Target, glucose-inhibited division protein A from Enterobacteriaceae (possibly a single domain): MRSKSSWRNENTLLPATLDYRQVSGLSNEVIAKLNDHKPASIGQASRISGVTPAAISILLVWLKKQGMLRRSA

Starting antibody Fv: VH: QVQLQQPGADLVRPGVSVKLSCKASGYTFTNHDMNWVKQRPGQGLEWIGMISPSRDFTRLSQKFKDKATLTVDKSSSTAYMQLSSPTSEDSAVYYCARERGPSFALDYWGQGTLVTVSA VL: DIVLTQSPASLTVSLGQRATISCRASKSVDVGILSVLEWYQQKPGQPPKLLIYRASNLESGIPARFSGSGSRTDFTLTINPVEADDVATYYCQQLADLPDTFGGGTKLEIK

Co-folded model of the target and the binder:
Amino acid sequence: MRSKSSWRNENTLLPATLDYRQVSGLSNEVIAKLNDHKPASIGQASRISGVTPAAISILLVWLKKQGMLRRSA
Amino acid sequence: QVQLQQPGADLVRPGVSVKLSCKASGYTFTNHDMNWVKQRPGQGLEWIGMISPSRDFTRLSQKFKDKATLTVDKSSSTAYMQLSSPTSEDSAVYYCARERGPSFALDYWGQGTLVTVSA
Amino acid sequence: DIVLTQSPASLTVSLGQRATISCRASKSVDVGILSVLEWYQQKPGQPPKLLIYRASNLESGIPARFSGSGSRTDFTLTINPVEADDVATYYCQQLADLPDTFGGGTKLEIK
């Protein structure tokens, strides 16, 4: 288990309208949880039960490639 | 079956722009980014850029920002790359390659188009 | 830009032996817990073919004699045992940081 600061990207914003089916590499369970919760940030997403560190890594790579990496102030 | 169809060859005069096509089939075109890769004869692989069909969003390597333009036609599931002002340095095989997703693995490749820019 | 340095540039092995190909990155290619590094095989006149994704995951349809290992900056592709069909050039690729970059390639020959 990591401390609250172990997620260097926890303040990274997630688009409110993102359909997580677009993020190839996520399991169907993770897609459903992310679409249901609509988390505002990587930090919020990481705290959803069933959203694994691997899923967060995949999402971060996807956001970077899509030019969507943004941080909250 | 996933397929990316590219014309085998294109003979191009210097300075005359050419538009290369990549017709995708066997998958939902808008679910996967399309990448373009250059390979000069006997040389290694060079990433040109990518286009996300669902967002019509592109990224180009800095080397190609004034050379290549990436577009898609979603209705025909076809990706395009236009080479502007070709020179002999642009003579190469150009591949389109589908991206699996966040890992950016290029899991399916076209056969490549050999572009020859006449001297 | 992340530079990928492959070694050796070429390598000659006997049938049935082990081939080991190295890819070293100028910066870590890890994002979170994943290493974003791929391996491709390319035979003359053909497009590259995906072998290994995310450092160590064998692509469907690729023989188990291919394996990948490593993390951060140091990665290895292993072919064991080497077969005649493995004569090719092998490339690593990273996409942890844009732009995408490929290694310079390693040509495998069989004596």

The site centers on a helical stretch of the target from Pro53 to Gln66, with Gln22, Ser24 and Gly25 alongside. It offers hydrophobic side chains (Ile58, Leu60, Val61, Trp62), followed by positively charged Lys64 and Lys65.

Antibody residues are marked HC or LC for heavy or light chain, and unmarked residues belong to the target. Numbering is sequential along each chain. All structures and binding effects here are computed, not measured.

## Mutant 1: HC 52 and 55

HC Ser52→Gly and HC Arg55→Glu alter CDR-H2. The serine grazes Gln66, while the arginine hydrogen-bonds to it and rests against Met68. The pair is computed to be unfavorable, and no reliable binding pose emerges. Losing the arginine's contacts or loosening the loop with glycine could be responsible.

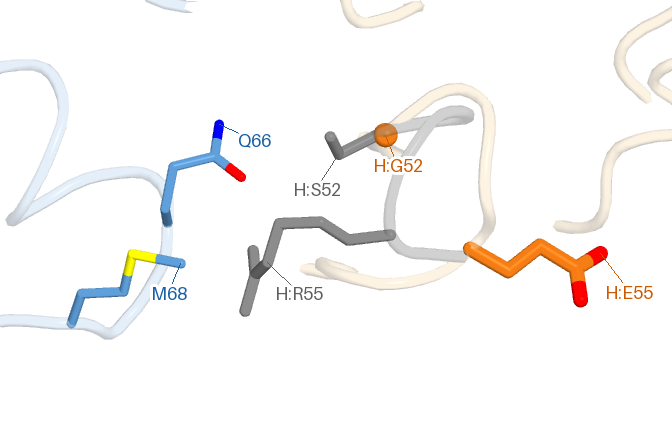
HC Ser52→Gly and HC Arg55→Glu overlaid on the earlier pose near Gln66 and Met68, with old side chains gray, new ones orange and target residues blue. Dashes in these pictures mark polar contacts in a single prediction; the text goes by what most predictions agree on, which may be fewer bonds.

## Mutant 2: HC 59 and LC 97

HC Arg59→Lys replaces a residue at the fringe of Lys64, Lys65 and Gly67, and LC Asp97→Ile replaces one that brushes Lys64. The computed effect is unfavorable. The antibody cannot be placed with confidence, which such light contacts do not readily explain.

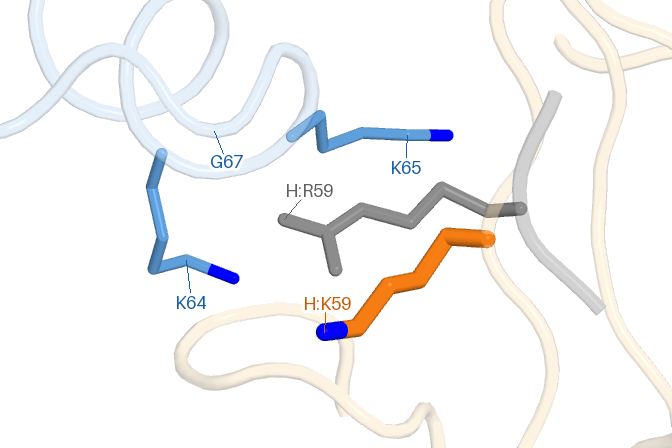
HC Arg59→Lys beside Lys64, Lys65 and Gly67.

## Mutant 3: HC 35 and LC 34

HC Asn35→His changes a hydrogen-bond partner of Lys65, and LC Leu34→Asp changes a side chain lying against Ser57. This mutant is computed to be unfavorable, with an uncertain pose. Burying aspartate's charge may be costly, or histidine may fit poorly beside Lys65.

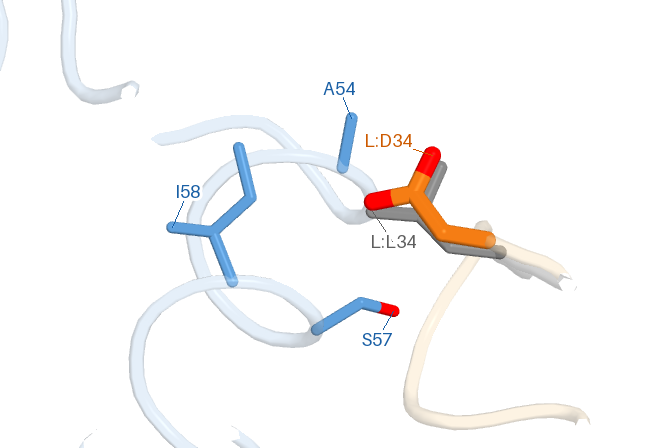
LC Leu34→Asp overlaid on the earlier pose near Ala54, Ser57 and Ile58.

## Mutant 4: HC 100 and 104

HC Arg100→Leu comes with HC Phe104→Gln. The arginine just reaches Ser24, and the phenylalanine covers Val61 and Trp62. Together they are computed to be about neutral, so the starting sequence remains the working design. Leucine makes no lasting contact, while glutamine keeps Val61 but loses Trp62. Its length may let it partly stand in for the ring.

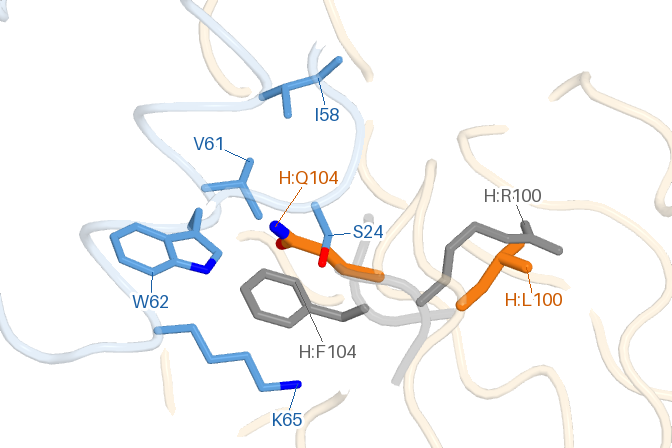
HC Arg100→Leu and HC Phe104→Gln with Ser24, Val61 and Trp62.

## Mutant 5: HC 57 and LC 34

HC Phe57→Lys removes a ring resting on Gln66, and LC Leu34→Phe enlarges the residue against Ser57. The combination is computed to be favorable and becomes the working design.

The lysine hydrogen-bonds to the Gln66 backbone, and the new phenylalanine spans Ala54, Ser57 and Ile58, though LC Val31 loses its backbone hydrogen bond to Ser57. Broader hydrophobic coverage plausibly helps, but either mutation could supply the gain.

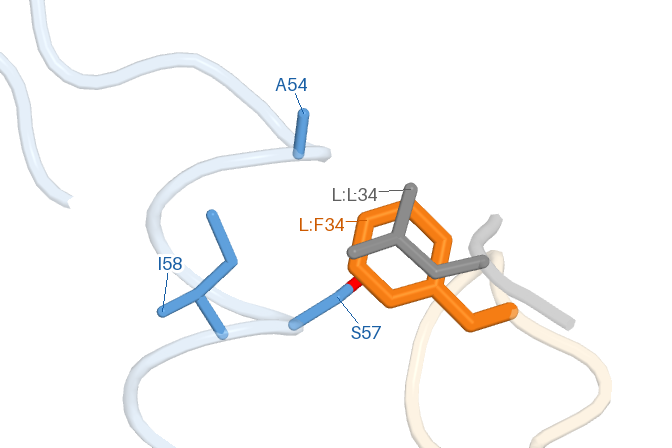
LC Leu34→Phe beside Ala54, Ser57 and Ile58.

## Mutant 6: HC 101

HC Gly101→Pro changes a CDR-H3 residue that skims Ser24. Computed to be favorable, it joins the working design. Proline settles against Ser24 and HC Phe104 gains contact with Lys65, while LC Asp97 stops packing against Lys64. Proline restricts the backbone far more than glycine, so it may hold the loop in a useful shape as well as adding surface.

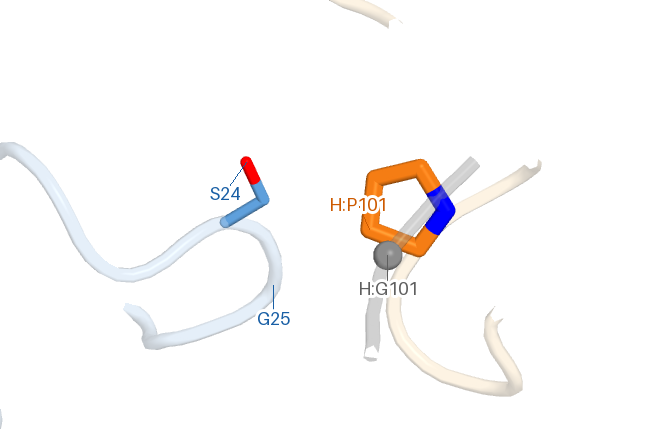
HC Gly101→Pro near Ser24 and Gly25.

## Mutant 7: HC 54 and LC 98

HC Ser54→Arg lengthens a residue with no stable target contact, and LC Leu98→His replaces one that leans on Lys65. The computed result is favorable, and both are carried forward.

The arginine reaches Gln22, whereas the histidine has no consistent partner. HC Arg55 now packs against Trp62 and Gln66, and HC Arg59 hydrogen-bonds to the Lys64 backbone. A better-seated CDR-H2 is a likely explanation, although neither mutation is tested alone.

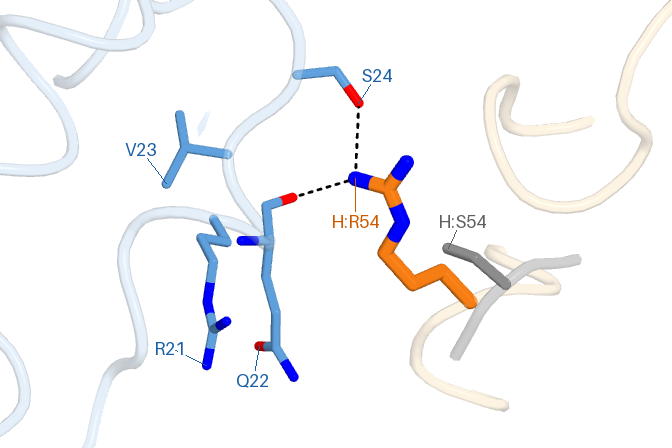
HC Ser54→Arg beside Arg21, Gln22, Val23 and Ser24.

## Mutant 8: LC 36 and 54

LC Val36→Ile and LC Arg54→Met alter residues in faint contact with Val61 and Ile58, respectively. They are computed to be strongly unfavorable. Isoleucine presses on Val61, methionine makes no lasting contact, and HC Phe104 loses Ile58. Crowding is possible, but these small changes hardly explain so large a penalty.

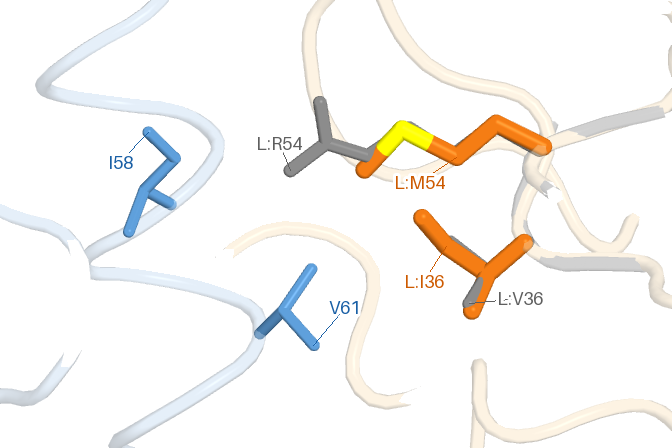
LC Val36→Ile and LC Arg54→Met with Ile58 and Val61.

## Mutant 9: HC 54 and LC 96

HC Arg54→Thr shortens the side chain on Gln22, and LC Ala96→Gln enlarges a residue whose backbone hydrogen-bonds to Lys64. The computed effect is strongly unfavorable.

Both interactions disappear, along with the HC Asp33 hydrogen bond to Gln66 and HC Arg55's packing against Trp62 and Gln66. New hydrogen bonds from HC Lys57 and LC His98 to the target backbone apparently cannot compensate.

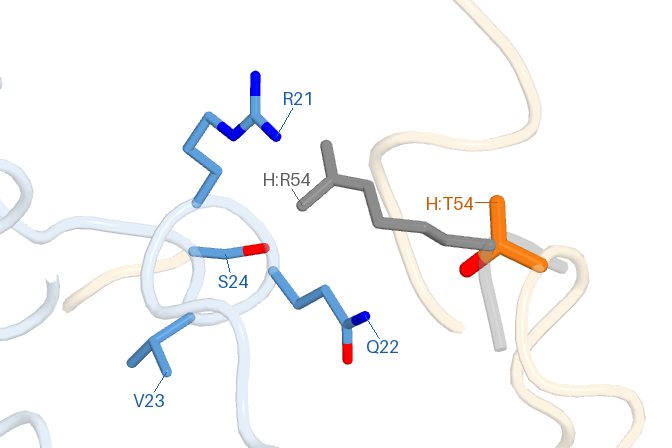
HC Arg54→Thr beside Arg21, Gln22, Val23 and Ser24.

## Mutant 10: HC 59 and 104

HC Arg59→Gln is paired with HC Phe104→Ser. The arginine hydrogen-bonds to the backbone of Lys64 and Lys65 and lies against Gln66 and Gly67. The ring touches Ile58, Val61, Trp62 and Lys65. This mutant is computed to be strongly unfavorable.

Glutamine keeps only the Lys65 bond, and serine loses hold of the target. Serine may leave a gap that the longer glutamine of mutant 4 partly filled, or the missing arginine may matter more.

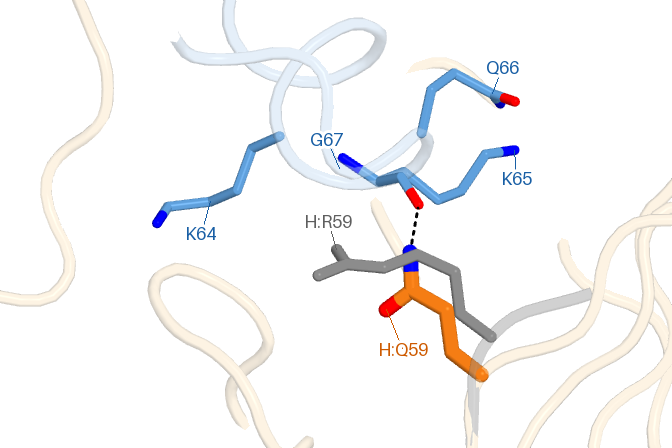
HC Arg59→Gln with Lys64, Lys65, Gln66 and Gly67.

## Mutant 11: LC 31 and 96

LC Val31→Ile adds bulk against Leu60, Val61 and Lys64, and LC Ala96→Leu adds it at the backbone bond to Lys64. The pair is computed to be unfavorable. That bond survives, but the pose shifts and both new side chains reach Trp7. Heavy-chain contacts with Gln22, Trp62 and Gln66 are lost, suggesting that one chain gains at the other's expense.

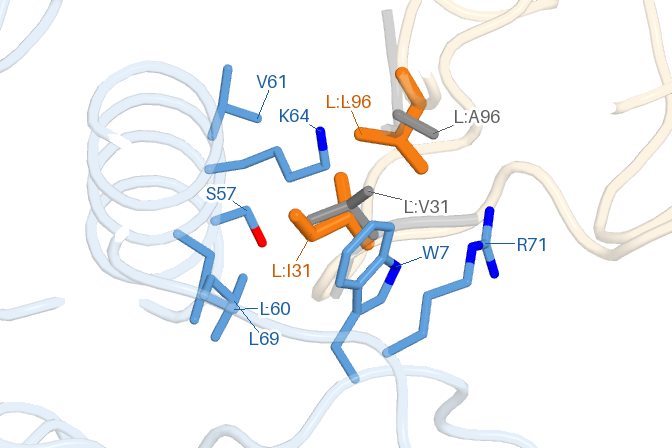
LC Val31→Ile and LC Ala96→Leu among Trp7, Leu60, Val61 and Lys64.

## Mutant 12: LC 96

LC Ala96→Val changes only the residue whose backbone bonds to Lys64. On its own, it is computed to be unfavorable. Valine touches Lys64 without the hydrogen bond, and a new salt bridge from LC Asp97 to Lys64 does not offset the change. A branched side chain may keep the backbone from its preferred position.

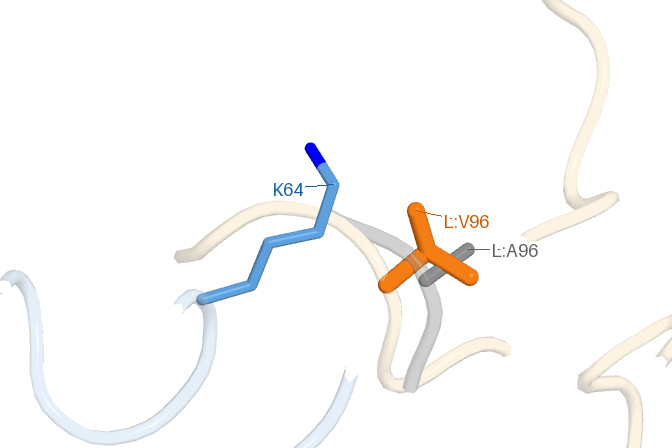
LC Ala96→Val next to Lys64.

## Mutant 13: HC 33 and 50

HC Asp33→Ser shortens a hydrogen-bond partner of Gln66, and HC Met50→Val trims a residue grazing Lys65 and Gln66. The computed outcome is unfavorable. Neither replacement engages the target, probably for lack of reach. HC Arg54 also loses Gln22, and HC Phe104 loses Ile58.

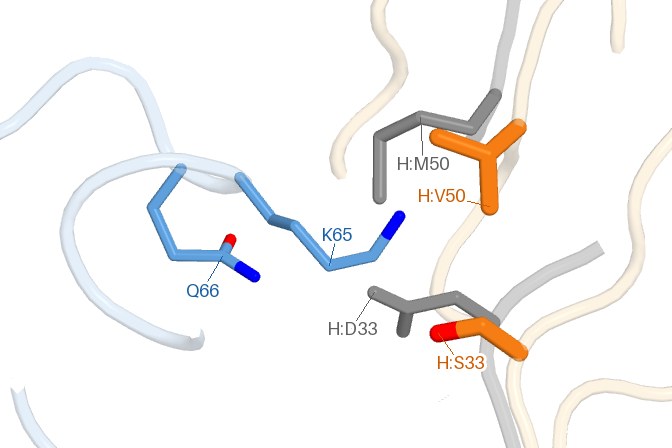
HC Asp33→Ser and HC Met50→Val near Lys65 and Gln66.

## Mutant 14: HC 101 and LC 96

HC Pro101→Gln replaces the ring on Ser24, and LC Ala96→Glu puts an acid at the backbone bond to Lys64. They are computed to be strongly unfavorable. Glutamine still touches Ser24, and glutamate trades the backbone bond for a salt bridge with Lys64. Lost loop rigidity, the lost bond or both may outweigh the new charge pairing.

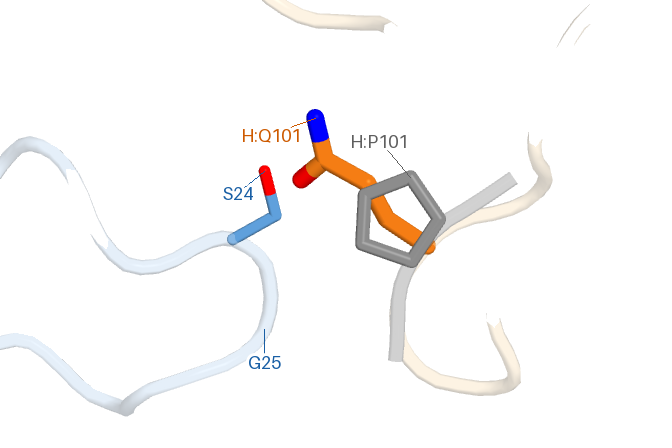
HC Pro101→Gln near Ser24 and Gly25.

## Mutant 15: LC 33 and 34

LC Ile33→Glu and LC Phe34→Lys introduce charges into CDR-L1. The isoleucine covers Pro53 and Ala54 and bonds through its backbone to Ser57, while the phenylalanine spans Ala54, Ser57 and Ile58. The computed effect is strongly unfavorable, with no dependable pose. This largely nonpolar patch probably cannot repay the cost of stripping water from charged groups.

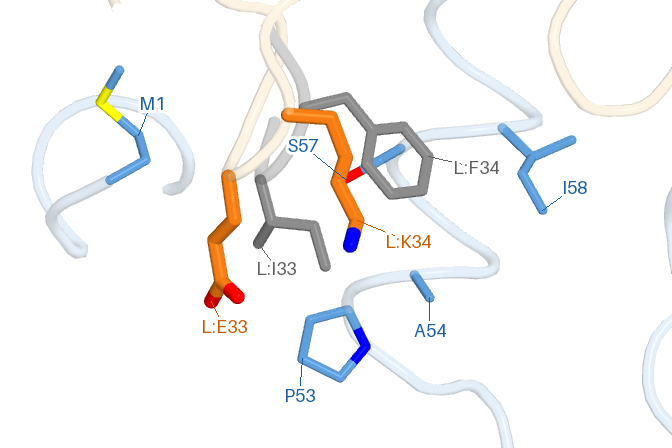
LC Ile33→Glu and LC Phe34→Lys overlaid on the earlier pose near Pro53, Ala54, Ser57 and Ile58.

## Mutant 16: HC 54 and LC 33

HC Arg54→Gln changes the residue on Gln22, and LC Ile33→Glu again changes the one over Pro53 and Ala54. This pairing is computed to be unfavorable. Glutamate keeps the isoleucine's contacts and adds a hydrogen bond to the Ala54 backbone, but glutamine lets go of Gln22, and LC Asp100 loses its salt bridge to Lys65. Either loss, or the added charge, could contribute.

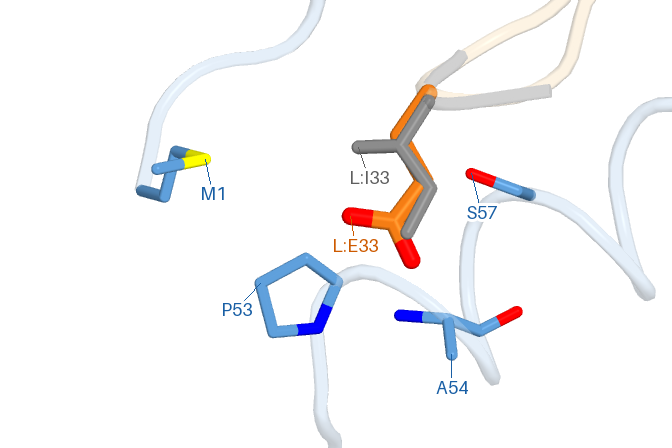
LC Ile33→Glu beside Pro53, Ala54 and Ser57.

## Mutant 17: HC 99 and LC 95

HC Glu99→Tyr replaces a salt-bridge partner of Lys65, and LC Leu95→Ile reshapes a residue that brushes Val61. The mutant is computed to be about neutral, leaving the working design unchanged.

Tyrosine still lies against Lys65, and isoleucine stays peripheral. HC Phe104 loses Trp62 and Lys65, but HC Met50 packs against Lys65 and LC Asp97 forms a salt bridge with Lys64, so gains and losses may cancel.

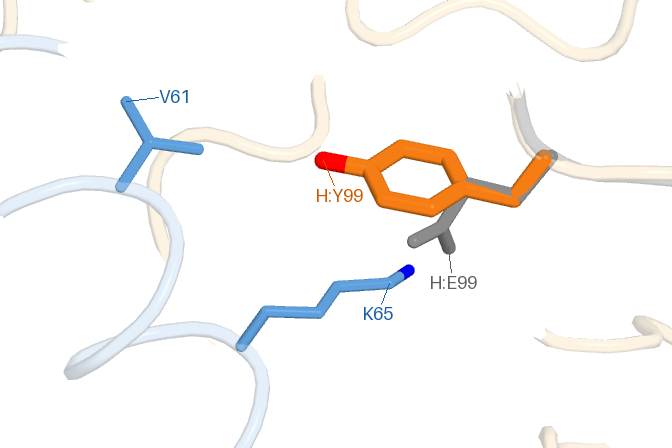
HC Glu99→Tyr with Val61 and Lys65.

## What the target wants

The best design overall is mutant 7: VH: QVQLQQPGADLVRPGVSVKLSCKASGYTFTNHDMNWVKQRPGQGLEWIGMISPRRDKTRLSQKFKDKATLTVDKSSSTAYMQLSSPTSEDSAVYYCARERPPSFALDYWGQGTLVTVSA VL: DIVLTQSPASLTVSLGQRATISCRASKSVDVGIFSVLEWYQQKPGQPPKLLIYRASNLESGIPARFSGSGSRTDFTLTINPVEADDVATYYCQQLADHPDTFGGGTKLEIK

It carries HC Ser54→Arg, HC Phe57→Lys, HC Gly101→Pro, LC Leu34→Phe and LC Leu98→His. It is computed to be far more favorable than the start, with a confidently predicted interface.

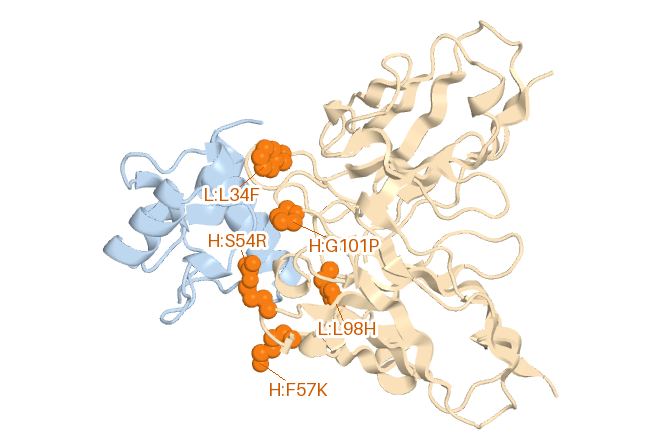
The final complex, with the target pale blue, the antibody pale orange and the mutated side chains as orange spheres.

Along the helix from Pro53 to Trp62, the predictions favor hydrophobic cover from LC Val31, LC Ile33, LC Phe34 and HC Phe104, although glutamine at HC 104 is tolerated in one early pairing. Beside Ser24 and Gly25 they favor HC Pro101, the only gain traced to a single mutation, next to the original HC Pro102.

At the polar end, they favor long arginines and backbone hydrogen bonds. HC Arg55 and HC Asp33 hold Gln66, HC Arg59 bonds to the backbone of Lys64 and Lys65, and HC Arg54 reaches across to Gln22. HC Glu99 and LC Asp100 pair with Lys65, though the former's charge appears replaceable. LC 96 is best left as alanine, since every mutant enlarging it fares worse.

The predictions argue against charge at LC 34, extra light-chain bulk around Val61, and shortening the polar side chains that reach Gln22 and Gln66, though these lessons rest on paired mutations. They favor adding contacts in ways that leave most of this network in place.